Designing a minibinder for single-stranded DNA-binding protein

A binding site built largely from beta strands offers a broad surface with few deep pockets. This one, on single-stranded DNA-binding protein, mixed arginines and lysines with glutamates, valines and exposed aromatic rings. The chemical problem was to cover the nonpolar groups without stranding the charged ones away from water or a partner. The binder was a 64-residue protein with three helices. All structures here were computed rather than measured, so read every effect on binding as a prediction.

Target sequence: MNSVQLMGNLARDPEIRFTKTGKAVARFTVACTRTYVPAGSQEQRELTDFIPCVAWGNLAESCGNNLAKGSRVFVEGRISVRSYETAEGQKRYVTEVVADFVGQTLGSDSRQFSAQPASPQQGPASSGSGFDGLGSDSDEEIPF

Starting binder sequence: DEEFEKEELVGFALNYADILAKEHGIEVDHEEIVKKLTGDNVEEFEKSMYKVMDELDDMAEAAQ

Modelled complex:
Amino acid sequence: MNSVQLMGNLARDPEIRFTKTGKAVARFTVACTRTYVPAGSQEQRELTDFIPCVAWGNLAESCGNNLAKGSRVFVEGRISVRSYETAEGQKRYVTEVVADFVGQTLGSDSRQFSAQPASPQQGPASSGSGFDGLGSDSDEEIPF
Amino acid sequence: DEEFEKEELVGFALNYADILAKEHGIEVDHEEIVKKLTGDNVEEFEKSMYKVMDELDDMAEAAQ
């Protein structure tokens, strides 16, 4: 079984091409980020993987029509690993995901969520700048 | 990083060739395709890739 599932954001606009026979081909890169807290630290750190993906046919056309840099997507497909030899005789390996399904998340209606973000200002320190009032969880209070 | 981006373009071209070969019954030579992918930078390398893809399209169209 060769099956891969990804969720992340497009690193750039998809590159789409139509062949002379009308087949669409799309190439895009999904930025997959995970966070972790190193042992003995309180700081979160991030690691981002840039996963090259390719789509074909109707799926590719849909990607080119609906996706752009920053679009949040789910990709299901298979991994393709190929080797080739350079002109200088060095063996190289190329890895990419061949997409069978690409879904766009519901983040396009983010306006609805921003209408309620201040509600979680449950803390009495309502610094209220449209961000969680506790975003600065320092105890400091600057009366100036 | 240029080498990595060129390697991605090689993989894309080879996958393209394989799909066309399967769908249209044409024969493809991966070594010939790799030899045609040239360029001093990623942008020129990518242009050579699209030129190879056009050649593959012509083969697929002729094979009907």
């Amino acid at each position: 079984m060769n099956s891969v599932q990804l969720m992340g954001n497009l690193a750039r606009d998809p590159e789409i091409r139509f062949t002379k026979t009308g087949k669409a081909v799309a190439r895009f890169t999904v930025a997959c980020t995970r966070t972790y807290v190193p042992a003995g630290s309180q700081e979160q750190r991030e690691l981002t993987d840039f996963i090259p993906c390719v789509a074909w046919g109707n799926l590719a056309e849909s990607c080119g029509n609906n996706l752009a840099k920053g679009s949040r997507v789910f990709v299901e497909g298979r991994i393709s690993v190929r080797s080739y030899e350079t002109a200088e005789g060095q063996k190289r390996y190329v890895t990419e995901v061949v997409a069978d399904f690409v879904g766009q998340t519901l983040g396009s209606d983010s306006r609805q969520f921003s209408a309620q973000p201040a509600s979680p200002q449950q803390g009495p320190a309502s610094s209220g700048s449209g961000f969680d009032g506790l975003g600065s969880d320092s105890d400091e209070e600057i009366p100036f | 990083d240029e080498e990595f981006e060129k390697e991605e373009l090689v993989g894309f071209a080879l996958n393209y060739a394989d799909i066309l070969a399967k769908e249209h019954g044409i024969e493809v030579d991966h070594e010939e395709i790799v030899k045609k992918l040239t360029g001093d930078n990623v942008e020129e390398f990518e242009k050579s890739m699209y030129k190879v893809m056009d050649e593959l399209d012509d083969m697929a169209e002729a094979a009907q």

Each trial made an edit to the best design so far, called the incumbent, and was judged against that design.

Trial 1 made the edit E23->L in the binder's first helix, and predicted affinity was about the same. Leucine replaced a negative charge with a hydrocarbon side chain, but neither version could be placed reliably on the target, so there were no contacts to compare. The starting design remained the incumbent.

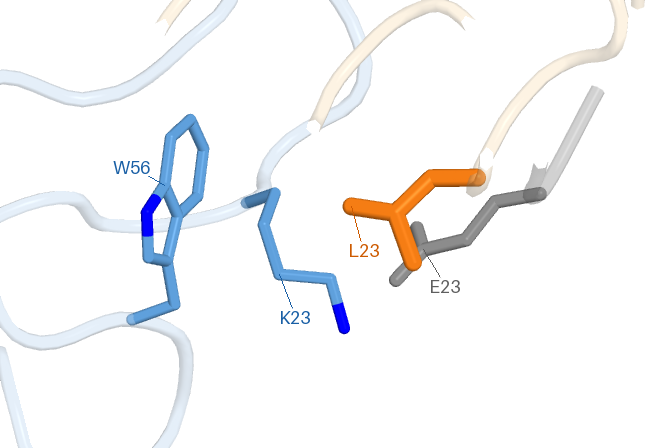
The binder edit E23->L near target K23 and W56, with the old side chain in gray, the new one in orange and target residues in blue. These views use one predicted model apiece and draw its polar contacts as dashes; the discussion ignores those that don't recur across predictions.

In trial 2, D54->F in the third helix was predicted to bind worse, and it was discarded. A small carboxylate gave way to a large aromatic ring. With the binding arrangement uncertain before and after, the cost could have come from either the lost charge or the added bulk.

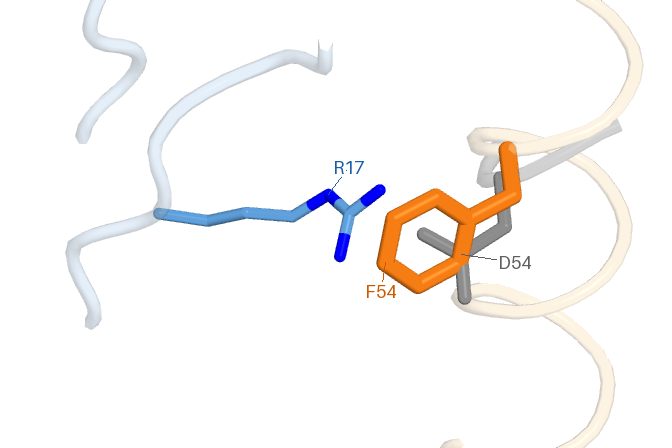
The binder edit D54->F, shown with target R17.

Trial 3 reversed a charge in the first helix with E8->K, which performed about as well as the incumbent in silico. Neither glutamate nor lysine gave a well-defined complex, so the sign of this charge alone did not appear to settle how the binder docked. The edit was not kept.

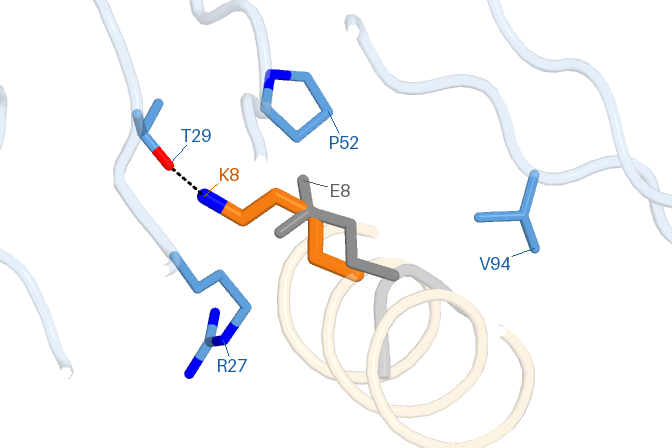
The binder edit E8->K, shown with target R27, T29, P52 and V94.

Trial 4 returned to the third helix with D54->L, which was predicted to destabilize the complex. Again the models gave no dependable contacts. Aromatic and aliphatic replacements had now both underperformed in silico, which suggested that the position preferred something they both lacked, such as aspartate's charge or small size. The binder kept D54.

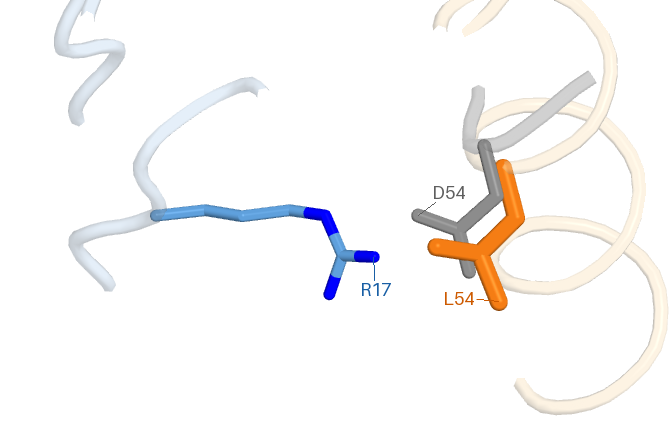
The binder edit D54->L, shown with target R17.

In trial 5, G11->A in the first helix left predicted binding essentially unchanged. Alanine generally favors a helix more than flexible glycine does, but any such benefit did not yield a clear placement on the target. Glycine stayed.

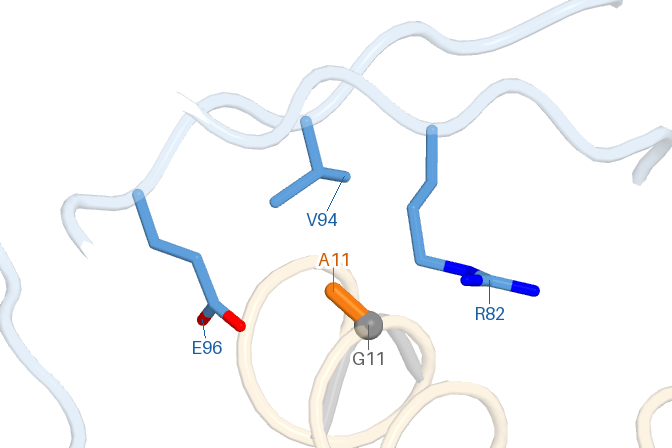
The binder edit G11->A, with the old binder laid onto the new pose beside target R82, V94 and E96.

Trial 6 tested E3->M, near the start of the first helix, and was predicted to bind about as well as the incumbent. Methionine offered a flexible nonpolar chain in place of an acid, but the docking was unresolved with either residue. The edit was set aside.

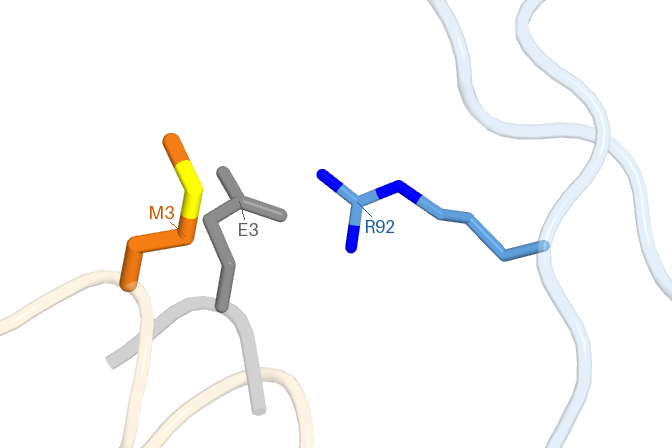
The binder edit E3->M, shown with target R92.

Trial 7 made E3->P at the same position, with no appreciable change in predicted affinity. Proline lacks a backbone amide hydrogen and usually disrupts a helix, although the first turn often tolerates it. That may be why it cost nothing here, but there was no reliable interface to inspect, and it was not adopted.

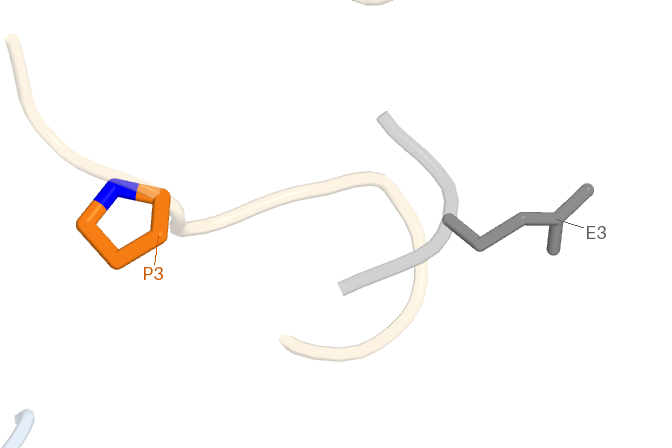
The binder edit E3->P, with the old binder laid onto the new pose and no target residue close enough to be drawn.

In trial 8, E61->K near the end of the third helix was predicted neither to boost nor to diminish binding. Exchanging a negative side chain for a positive one left the binder's position as uncertain as before. The incumbent stood.

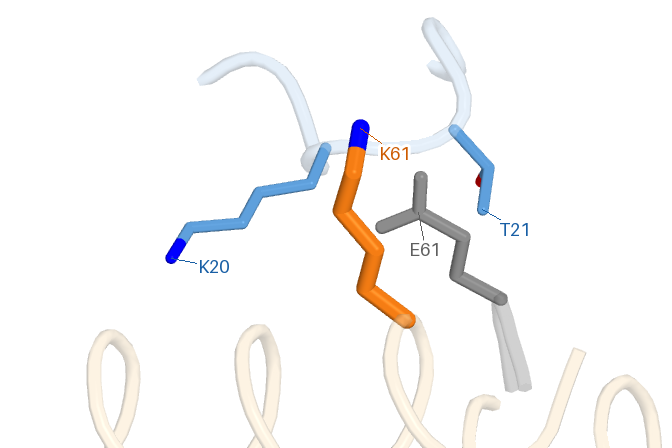
The binder edit E61->K, shown with target K20 and T21.

Trial 9 introduced Y50->Q in the third helix and roughly tied with the incumbent in silico. An aromatic ring became a smaller polar amide. Since neither design docked convincingly, the tie said little about what the ring might do in a formed interface. Tyrosine was retained.

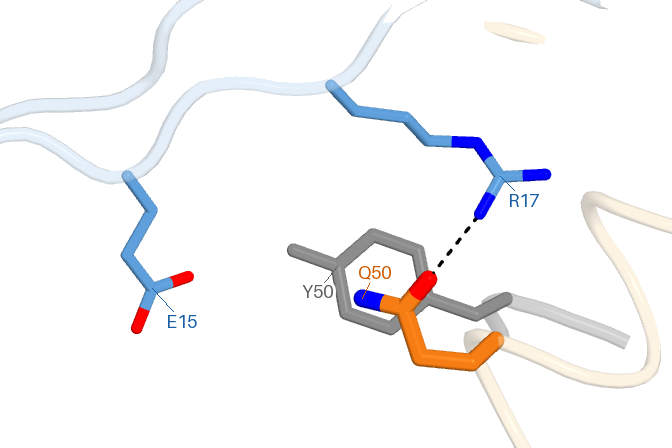
The binder edit Y50->Q, shown with target E15 and R17.

With E3->K in trial 10, predicted affinity again held level, and the complex remained poorly defined. Methionine, proline and lysine had all behaved much like glutamate at this first-helix position, suggesting that it was not what limited the starting design. The binder kept E3.

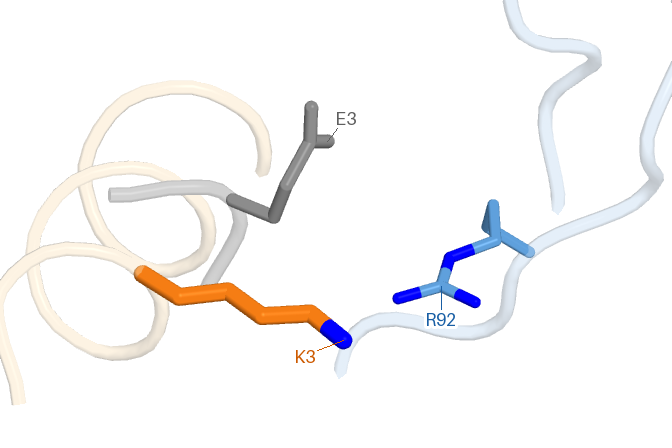
The binder edit E3->K, shown with target R92.

Trial 11 tried E8->M in the first helix and was predicted to bind about the same. Unlike the incumbent, this variant could be placed on the target, with the methionine resting against target P52. A nonpolar chain suits a proline ring, but the plausible contact brought no clear predicted gain. The starting design was still the incumbent.

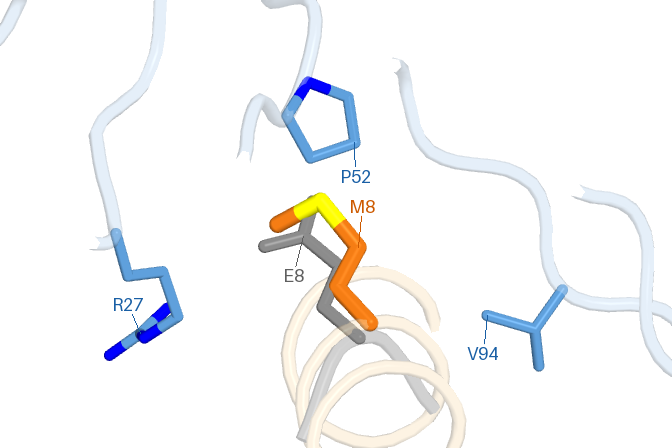
The binder edit E8->M, shown with target R27, P52 and V94.

Trial 12 made I19->R in the first helix, which was predicted to stabilize the complex. The isoleucine design had no dependable placement, whereas the new arginine lay against target W56. Arginine's long chain and flat, positive guanidinium group both suit a tryptophan ring, and that pairing may have helped to seat the binder. It also came near the positive charges of target K23 and R78, a likely repulsion that was apparently outweighed. This design became the incumbent.

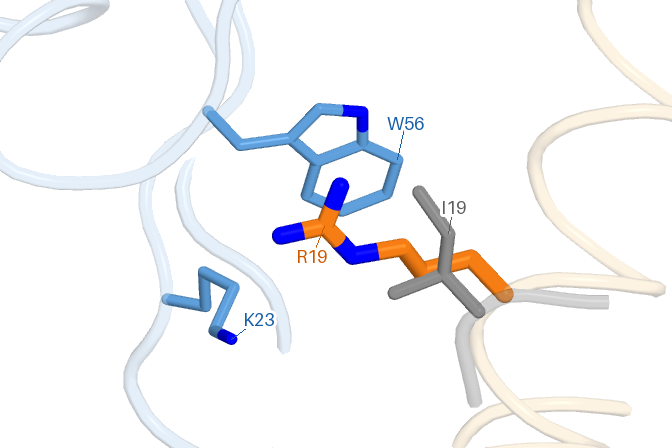
The binder edit I19->R, shown with target K23 and W56.

In trial 13, E61->L in the third helix outperformed the incumbent in silico. Glutamate had only grazed target T21, while leucine packed against both K20 and T21 in the target's loop. Lysine's methylene groups and threonine's methyl group provide nonpolar surface, which leucine plausibly covered better. Lysine at binder position 61 had made no difference, although that trial used a design with no settled interface. Elsewhere, binder N15 gained a hydrogen bond to target W56, and binder D18 stopped packing against target R82. The edit was carried forward with I19->R.

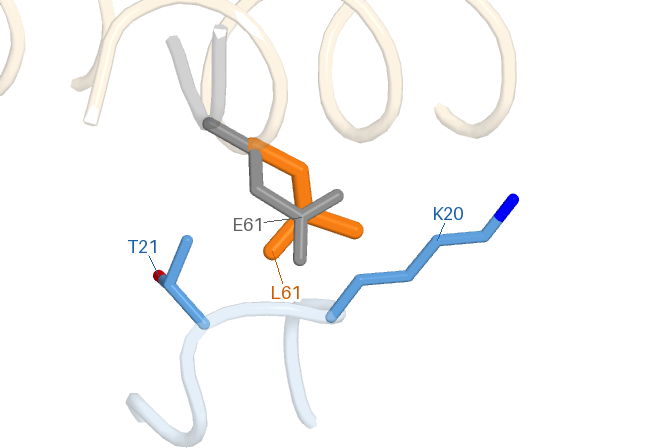
The binder edit E61->L, shown with target K20 and T21.

Trial 14 tested M53->L, also in the third helix, and predicted affinity was higher. Both side chains lay against target R17, so the direct contact did not explain the gain. Branched, less flexible leucine may have adjusted how the helices sat on the strands. Consistent with that, binder Y16 now packed against target R17, and binder N15 traded its hydrogen bond to target W56 for bonds to target S80 and R82. The incumbent took up this edit too.

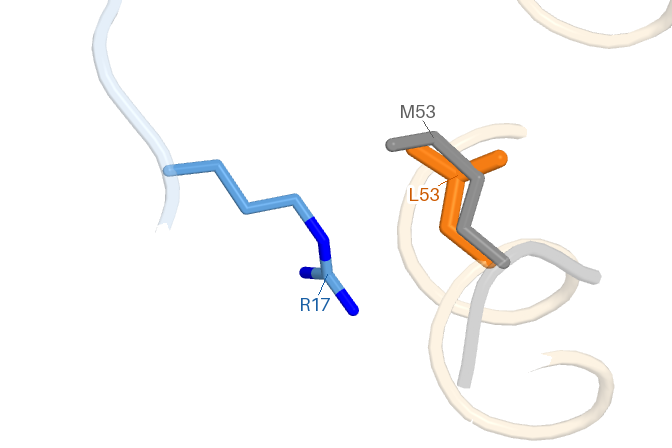
The binder edit M53->L, shown with target R17.

Trial 15 made D58->Q in the third helix and was predicted to bind far worse. The aspartate had both packed against target K20 and formed a salt bridge with it. With glutamine, the binder could no longer be placed reliably at all. An amide can make hydrogen bonds but has no charge to pair with lysine, so the salt bridge was probably an important anchor on this loop. The edit was rejected.

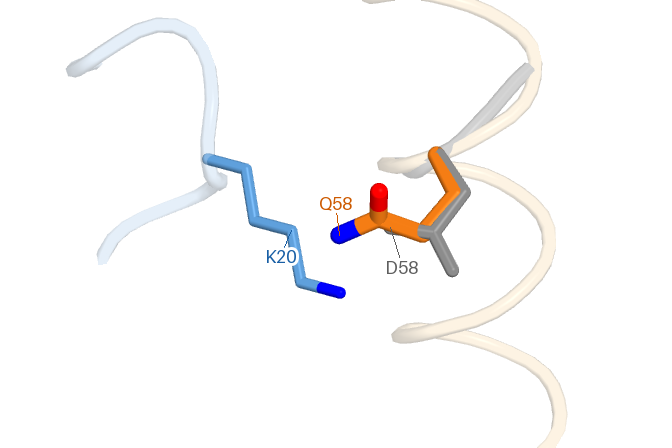
The binder edit D58->Q, with the variant laid onto the earlier design's pose beside target K20.

In trial 16, E31->S in the second helix was predicted to boost binding. Neither residue made a persistent contact with the target, so the effect was presumably indirect, perhaps through overall charge or the set of the helix. Binder N15 regained its hydrogen bond to target W56 and gave up those to target S80 and R82, while packing between binder D18 and target R82, which seemed to come and go, was lost. These shifts did not clearly account for the result. The serine variant became the incumbent.

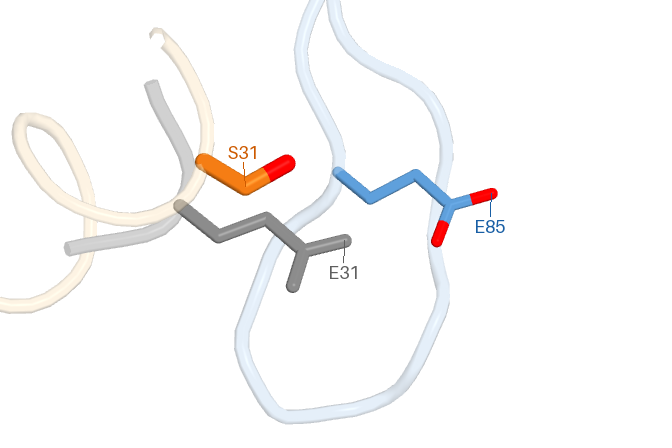
The binder edit E31->S, shown with target E85.

Trial 17 introduced H24->Y at the end of the first helix, and predicted affinity stayed about the same. Histidine and tyrosine each rested against target T21 and formed a hydrogen bond with it. The larger ring seemed only to repeat the work of the smaller one, and histidine stayed.

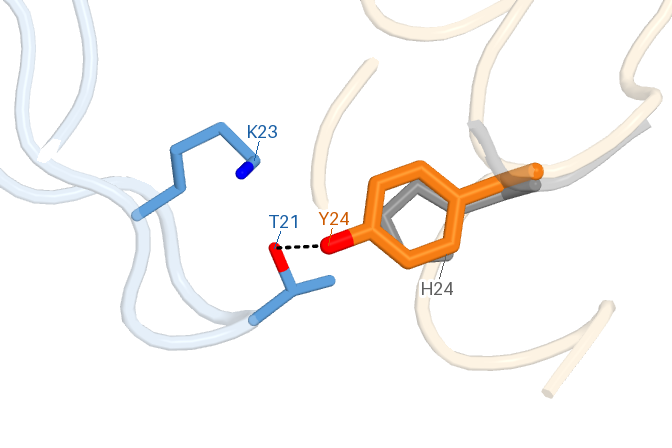
The binder edit H24->Y, shown with target T21 and K23.

The best design overall came from trial 16 and carried I19->R, E31->S, M53->L and E61->L. It was predicted to bind far better than the starting design, and its interface was modeled with confidence.

Final binder sequence: DEEFEKEELVGFALNYADRLAKEHGIEVDHSEIVKKLTGDNVEEFEKSMYKVLDELDDMALAAQ

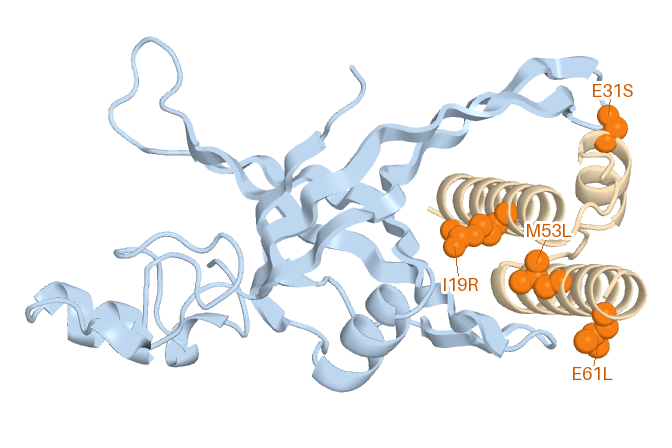
The whole final complex, with the target in pale blue, the binder in pale orange and the side chains that differ from the start as orange spheres.

For this target, the predictions favored a binder that met the basic side chains with acids from its first and third helices. In the final model, binder D58 formed a salt bridge with target K20, binder D54 and D57 with target R17, binder E46 with target R27, binder D18 with target R82, and binder E3 and E7 with target R92. The evidence was strongest for the acid at binder position 58. The bridge made by D54 offered a likely reason, in hindsight, for the losses at that position, whereas E3 had been replaceable, at least in the starting design.

The predictions also favored close packing among those charges. On the first helix, aromatic F12 covered target V25, R27 and V54, aromatic Y16 lay against target R17, T19, V25 and W56, and polar N15 hydrogen-bonded to target W56 and E96, although no trial varied these binder residues. The trials themselves supported arginine at binder position 19 against target W56, leucine at 53 against target R17, and leucine at 61 against target K20 and T21. Either histidine or tyrosine served at binder position 24, and serine was preferred to glutamate at 31, outside the direct contacts. The changes to avoid, according to the predictions, were a neutral amide at binder position 58 and a bulky hydrophobic residue at 54, both of which removed an acid that faced a positive charge on the target.